Interviewer: The target is a thioredoxin domain-containing protein from Nitrospirota: MAGTVEDVRDENYKEFTDSPGAVVAYGLATCEPCKTYDPILEETAAKFPGIKVGKAKMHVPGRCREIKKTHTFETYPTTHFFANGKLLLTREGVVEPAELAALISDHLTK

The starting minibinder is: GSEEEEEFSERFEEAIESGNSRSYRRMKRAVIRARESGLSEFFTEEDYEDMLEQLDELEEKQRAA

Here is the predicted structure of the unmutated complex.
Amino acid sequence: MAGTVEDVRDENYKEFTDSPGAVVAYGLATCEPCKTYDPILEETAAKFPGIKVGKAKMHVPGRCREIKKTHTFETYPTTHFFANGKLLLTREGVVEPAELAALISDHLTK
Amino acid sequence: GSEEEEEFSERFEEAIESGNSRSYRRMKRAVIRARESGLSEFFTEEDYEDMLEQLDELEEKQRAA
């Protein structure tokens, strides 16, 4: 749904990232910075309704197996920016609202 | 996965999102039983250890709050 953060998992990962513009944040339930990132992601989804914004719950067993095979994450949160299935950018840590909006505007909303 | 694997993962997610220590402890017992019962085909020993560590950490945070 445009305007809100979607749950990203193996079943929808390819479709999600094949979109013209997609942002995927990867997190864990025990990651405190990930909790502070949640409202930033929701605000961003609302700001850019034409961009898919999603969160992958890496802590839930069996949910992100294929995602984990494709990517290795050294820290959480990590944010991926995709355009038409191609990974364009990676950012580690919480991305502040202004920077996140700028990255989306500069790379995903042409 | 299997229907059993998906059900277990949903239970774990629900427990984690509940935010209460009784749910964490109940889920810990369920994880231990699952490991002993042989759900190991779908979850590795590392998966079980991860689940238990997460539940322990969340329970500890709940106590500190």

Designer: All structures and binding effects here are predictions from assessing modelled interfaces, not measurements.

Interviewer: In binder helix 4, Gln54 and Leu58 rest against target Thr30, and Gln54 also touches target His59 and hydrogen-bonds to its backbone. Is p.Gln54Tyr/p.Leu58Gln deleterious?

Designer: Yes, it is predicted to be, so the starting design stays. No reliable pose emerges; tyrosine may be too bulky to reproduce glutamine's bond.

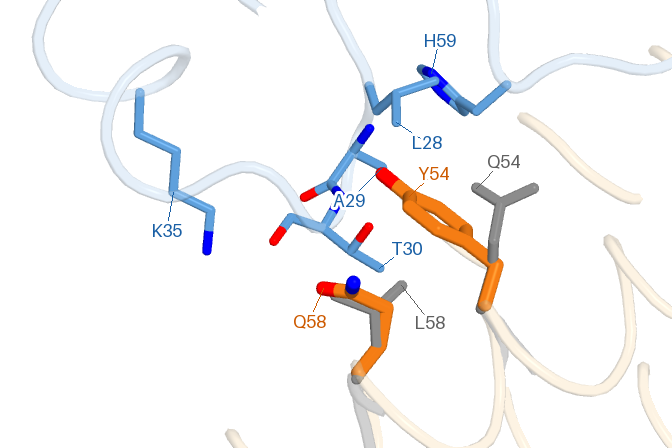
Replacements p.Gln54Tyr/p.Leu58Gln overlaid on the earlier pose near target Thr30 and His59, with old side chains gray, new ones orange and target residues blue. Each close-up shows one of several predicted models, with close polar atoms joined by dashes; a bond that most other predictions lack is treated as absent in the text.

Interviewer: Binder Glu13, in helix 1, pairs with target Lys57 and Arg63 and touches Val60. Binder Phe42, Phe43 and Leu58 meet target Arg65, Pro61 and Thr30, respectively. True or false: p.Glu13Val/p.Phe42Trp/p.Phe43Trp/p.Leu58Tyr weakens binding.

Designer: True, as modelled. The placement is uncertain, but losing a charge while enlarging three side chains could spoil the fit.

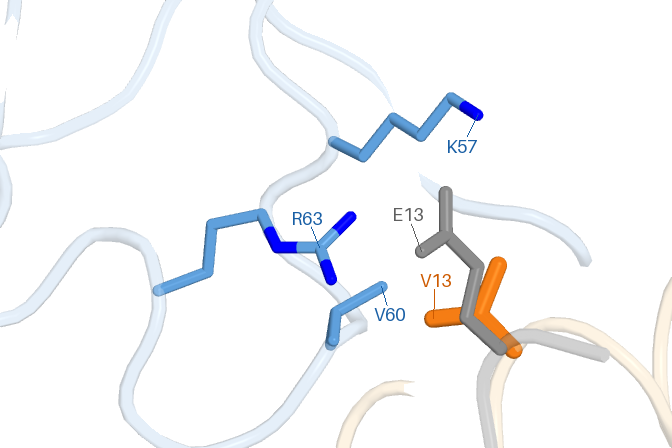
Replacement p.Glu13Val overlaid on the earlier pose, beside target Lys57, Val60 and Arg63.

Interviewer: Binder Phe12, in helix 1, lies against target His59 and Pro61. Sort p.Phe12Val/p.Leu58Gln, which also alters a contact with target Thr30: stronger, weaker or unchanged?

Designer: Predicted weaker, with no dependable pose. Valine probably cannot cover the surface that the ring does.

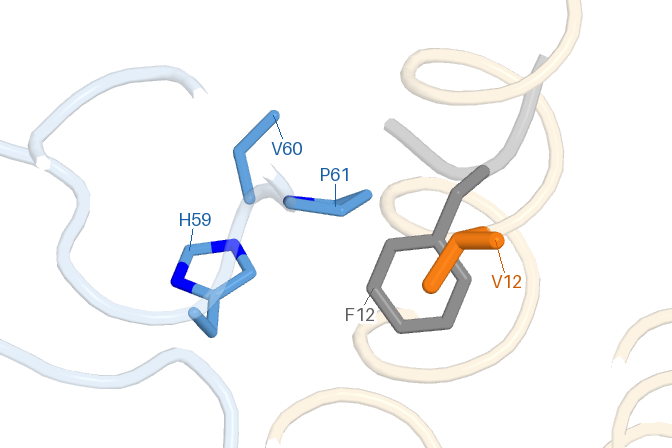
Replacement p.Phe12Val beside target His59, Val60 and Pro61.

Interviewer: Binder Phe42, in helix 3, hydrogen-bonds through its backbone to target Arg65. Binder Lys61, in helix 4, bonds to target Thr30's backbone and pairs with Glu32. Does p.Phe42Lys/p.Lys61Arg leave binding intact or change it?

Designer: Predicted binding improves, making this the best design so far. Binder Lys42 keeps the backbone bond, which needs no particular side chain. Binder Arg61 keeps both interactions and adds packing against target Thr30 and Glu32, perhaps outweighing repulsion from target Lys35.

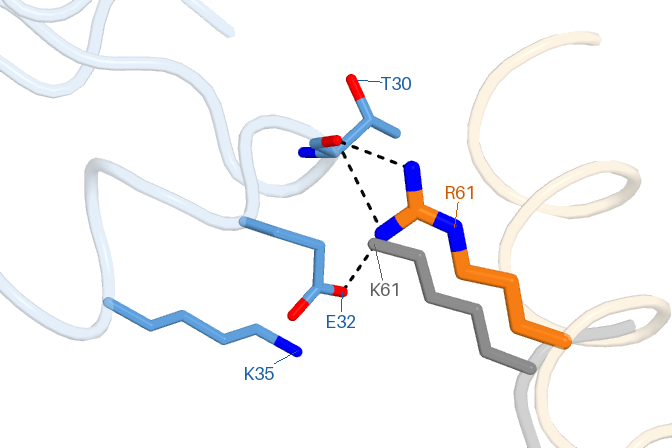
Replacement p.Lys61Arg beside target Thr30, Glu32 and Lys35.

Interviewer: Binder Phe12 now touches target Pro61, while binder Glu13 retains its salt bridges. Is p.Phe12Leu/p.Glu13Gln bad news?

Designer: Yes, predicted binding is far worse, without a trustworthy pose. Removing both ring and charge may loosen helix 1's hold.

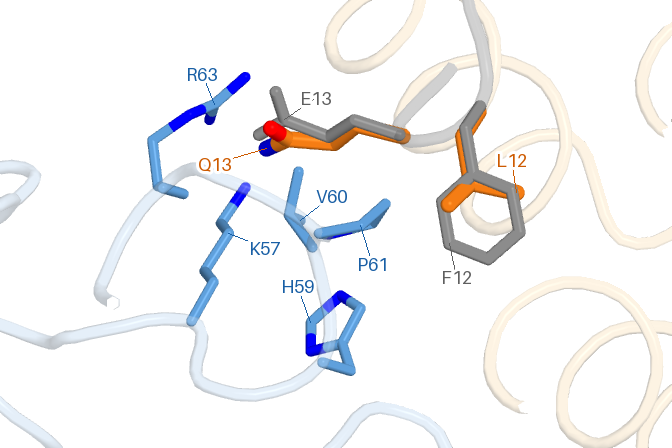
Replacements p.Phe12Leu/p.Glu13Gln overlaid on the earlier pose, near target Lys57, Pro61 and Arg63.

Interviewer: In binder helix 4, Asp47 pairs with target Arg65 and Asp50 grazes target His59. Is p.Asp47Glu/p.Asp50Met deleterious?

Designer: No, the predicted gain is large, and both carry forward. Binder Glu47 keeps the salt bridge and Met50 settles against target His59, although binder Glu6 loses its bridges to target Arg9 and Arg63. Longer reach and added nonpolar contact may both help.

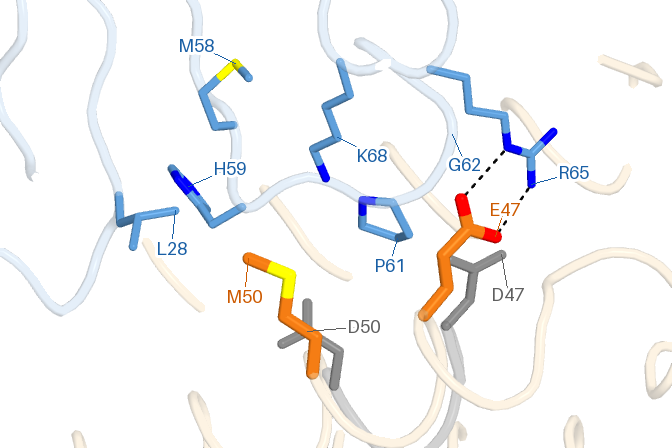
Replacements p.Asp47Glu/p.Asp50Met near target His59 and Arg65.

Interviewer: True or false: p.Glu47Trp/p.Met51Val, replacing that glutamate and a helix 4 contact with target Pro61, weakens binding.

Designer: True, and greatly, in the prediction. No clear pose emerges, but tryptophan cannot form a salt bridge, and valine may fall short of the proline.

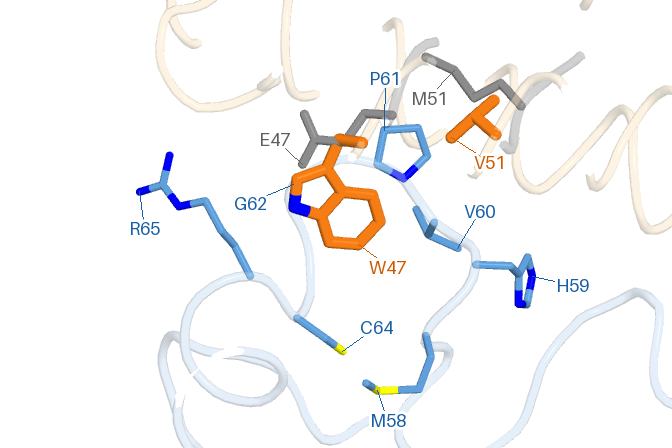
Replacements p.Glu47Trp/p.Met51Val near target Pro61 and Arg65.

Interviewer: Binder Phe12 now covers target His59, Val60 and Pro61, and binder Arg61 holds target Thr30 and Glu32. Is p.Phe12Leu/p.Arg61Tyr stronger, weaker or unchanged?

Designer: Much weaker, as computed. Leucine reaches only target Pro61, tyrosine merely brushes arginine's partners, and binder Gln54 loses its packing against target Thr30. Both patches seem to suffer.

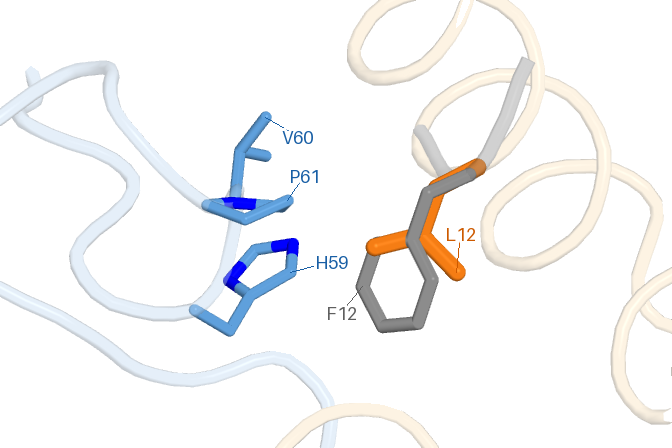
Replacement p.Phe12Leu beside target His59, Val60 and Pro61.

Interviewer: Should I expect p.Phe12Tyr/p.Glu47Ala/p.Gln54Tyr/p.Arg61Thr to leave binding intact? The old residues contact target Thr30, Glu32, His59 through Pro61, and Arg65.

Designer: Expect a large change for the worse. The pose is unresolved, though removing two salt-bridging side chains is a plausible cause.

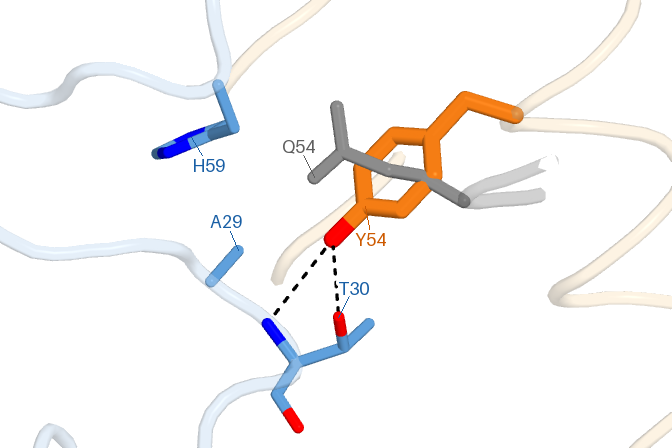
Replacement p.Gln54Tyr beside target Ala29, Thr30 and His59.

Interviewer: Binder Glu13 bridges target Lys57 and Arg63 but sits near the target's acidic Asp7. Binder Glu57, in helix 4, touches target Thr30. Is p.Glu13Ala/p.Glu57Ile bad news?

Designer: Neither good nor bad: predicted binding is about the same, and neither is kept. Alanine still touches target Val60, and isoleucine target Thr30. Binder Glu10 picks up target Arg63, possibly compensating for the lost bridges.

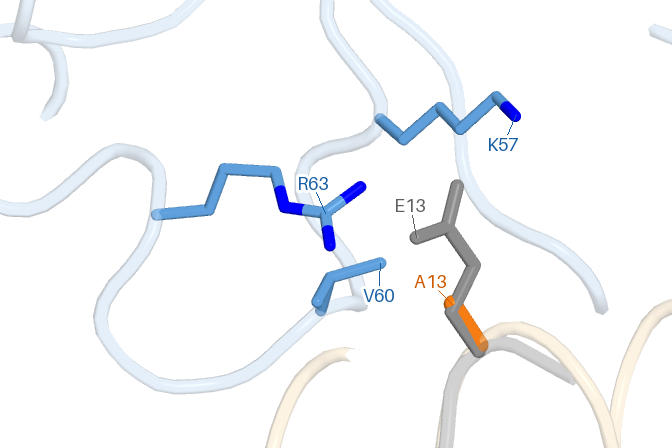
Replacement p.Glu13Ala beside target Lys57, Val60 and Arg63.

Interviewer: The binder's Phe12 and loop residue Phe43 both lean on target Pro61. Is p.Phe12Lys/p.Phe43Ala deleterious?

Designer: Yes, severely in the prediction, with no settled pose. Aromatic faces suit proline's ring, and lysine and alanine probably cannot stand in for them.

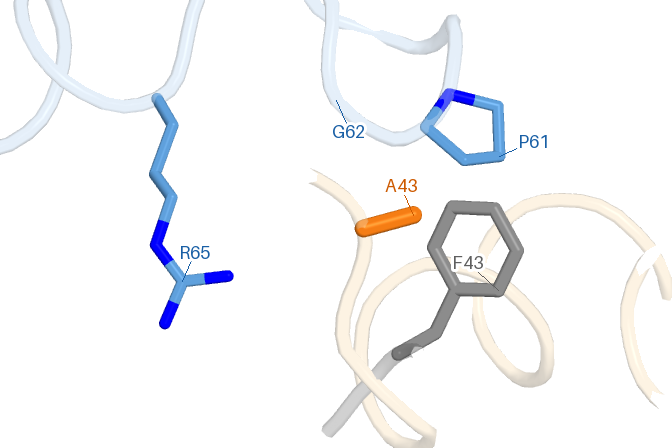
Replacement p.Phe43Ala beside target Pro61, Gly62 and Arg65.

Interviewer: True or false: p.Glu13Trp/p.Glu47Tyr, replacing acidic partners of target Lys57, Arg63 and Arg65, weakens binding.

Designer: True, predicted binding falls sharply. The geometry is uncertain, but bulky neutral rings likely suit this positive surface poorly.

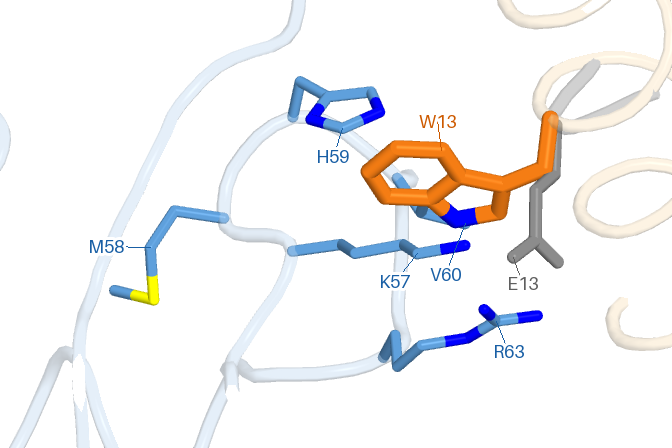
Replacement p.Glu13Trp overlaid on the earlier pose, near target Lys57, Val60 and Arg63.

Interviewer: Binder Lys42 and Glu47 both engage target Arg65. Where does p.Lys42Tyr/p.Glu47Asp belong: stronger, weaker or unchanged?

Designer: Predicted weaker. The backbone bond and salt bridge survive, and binder Glu17 gains packing against target Lys57, so the contacts don't explain it. A preference for glutamate's length would fit the earlier gain at position 47.

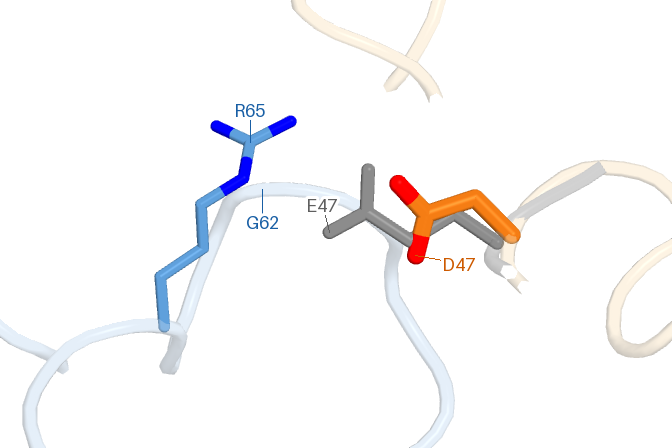
Replacement p.Glu47Asp beside target Gly62 and Arg65.

Interviewer: Binder Lys28 and Glu36, in helix 2, make no lasting target contact. Does p.Lys28Arg/p.Glu36Arg leave binding intact or change it?

Designer: Predicted binding improves, giving a new best design so far. Neither arginine steadily touches the target. Binder Glu17 gains packing against target Lys57 and a hydrogen bond to target His59, which binder Phe12 stops touching. The benefit is presumably indirect.

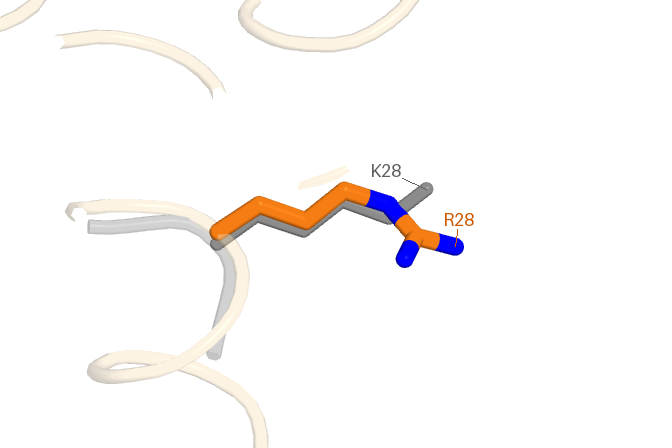
Replacement p.Lys28Arg, with no target residue near enough to draw.

Interviewer: Binder Phe43 meets target Pro61, and binder Met50 now only skims target His59 and its surroundings. Binder Leu58 and Arg61 contact target Thr30, the arginine also Glu32. Is p.Phe43Leu/p.Met50Thr/p.Leu58Ile/p.Arg61Asn bad news?

Designer: Yes, predicted binding is far weaker. Binder Leu43 touches target Val60 and Pro61, and binder Thr50 hydrogen-bonds to target Arg63, but binder Ile58 and Asn61 have no stable partners. That end of helix 4 apparently loses its grip.

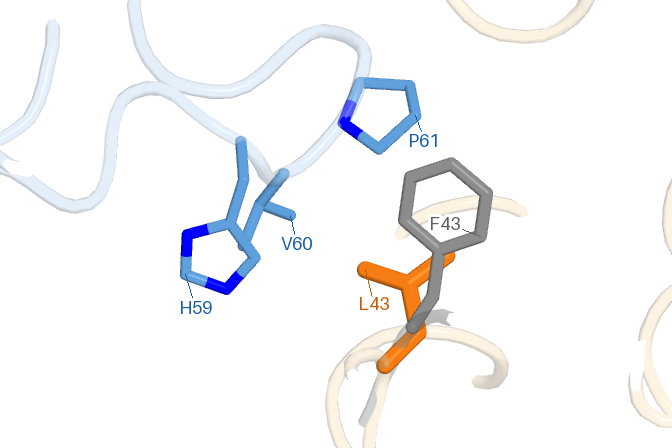
Replacement p.Phe43Leu near target Val60 and Pro61, with the old binder overlaid on the new pose.

Interviewer: Binder Ser9, in helix 1, hydrogen-bonds to target Pro61's backbone. Is p.Ser9Phe/p.Phe12Leu/p.Glu13Ile/p.Phe43Glu deleterious? It also replaces both rings on that proline and the partner of target Lys57 and Arg63.

Designer: Yes, the predicted loss is large, with no convincing pose. Disrupted packing around the proline may be responsible.

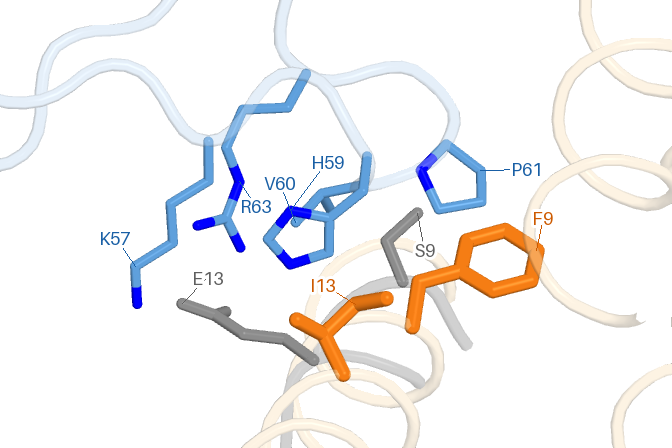
Replacements p.Ser9Phe/p.Glu13Ile near target Lys57, Pro61 and Arg63.

Interviewer: Binder Glu5, in helix 1, pairs with target Arg65, and binder Phe43 covers target Pro61. True or false: p.Glu5Arg/p.Phe43His weakens binding.

Designer: True, as modelled. Histidine keeps the proline contact and binder Glu47 gains contacts nearby, but target Arg65 now faces another arginine and loses its bond to binder Lys42. Repulsion probably contributes.

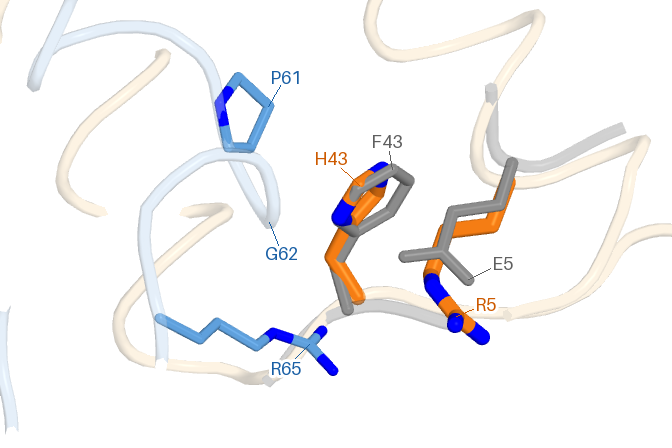
Replacements p.Glu5Arg/p.Phe43His near target Pro61 and Arg65.

Interviewer: In binder helix 1, Glu7 has no steady target partner, Ser9 bonds to target Pro61, and Ile16 touches target Ala29. Binder Glu57 meets target Thr30. Is p.Glu7Arg/p.Ser9Ala/p.Ile16Thr/p.Glu57Ile stronger, weaker or unchanged?

Designer: Predicted stronger, and all four are kept. Arginine makes no lasting contact, alanine nestles against target Pro61, threonine touches target Ala29 and His59, and isoleucine meets target Thr30. Binder Phe12 regains target His59 and Val60. Better packing may outweigh the hydrogen bonds to target His59 lost by binder Glu17 and Gln54.

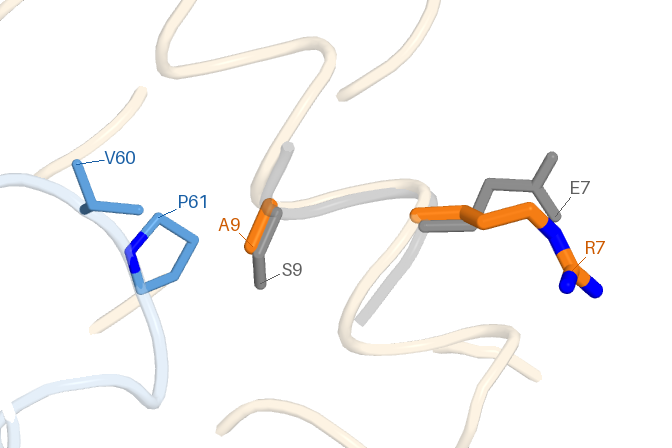
Replacements p.Glu7Arg/p.Ser9Ala, with target Val60 and Pro61.

Interviewer: Which design is best overall?

Designer: That one, predicted to bind far better than the start: GSEEEERFAERFEEATESGNSRSYRRMRRAVIRARRSGLSEKFTEEEYEMMLEQLDILEERQRAA

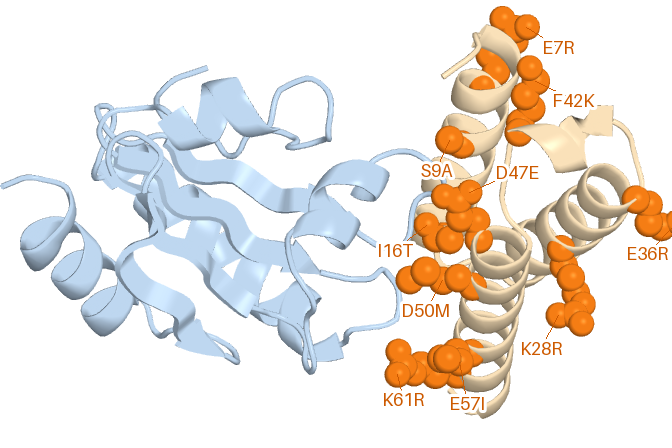
The final complex, with the target pale blue, the binder pale orange and side chains differing from the start as orange spheres.

Interviewer: What does this target want from a binder?

Designer: The predictions favor nonpolar cover over the target's His59 to Pro61 loop, supplied by binder Phe12, Phe43, Met50 and Met51, with a small residue at 9. Around it, they favor binder glutamates at 5 and 47 facing target Arg65. Binder Glu13 pairs with target Lys57 and Arg63, though alanine is tolerated there in one design. Near target Thr30 and Glu32, they favor binder Gln54 and Arg61 for polar bonds and Leu58 for packing.

They disfavor designs that replace binder Phe12 or Phe43, put large rings at 13, 47 or 54, or turn position 5 positive. Since every design combines replacements, each single-position preference remains an inference.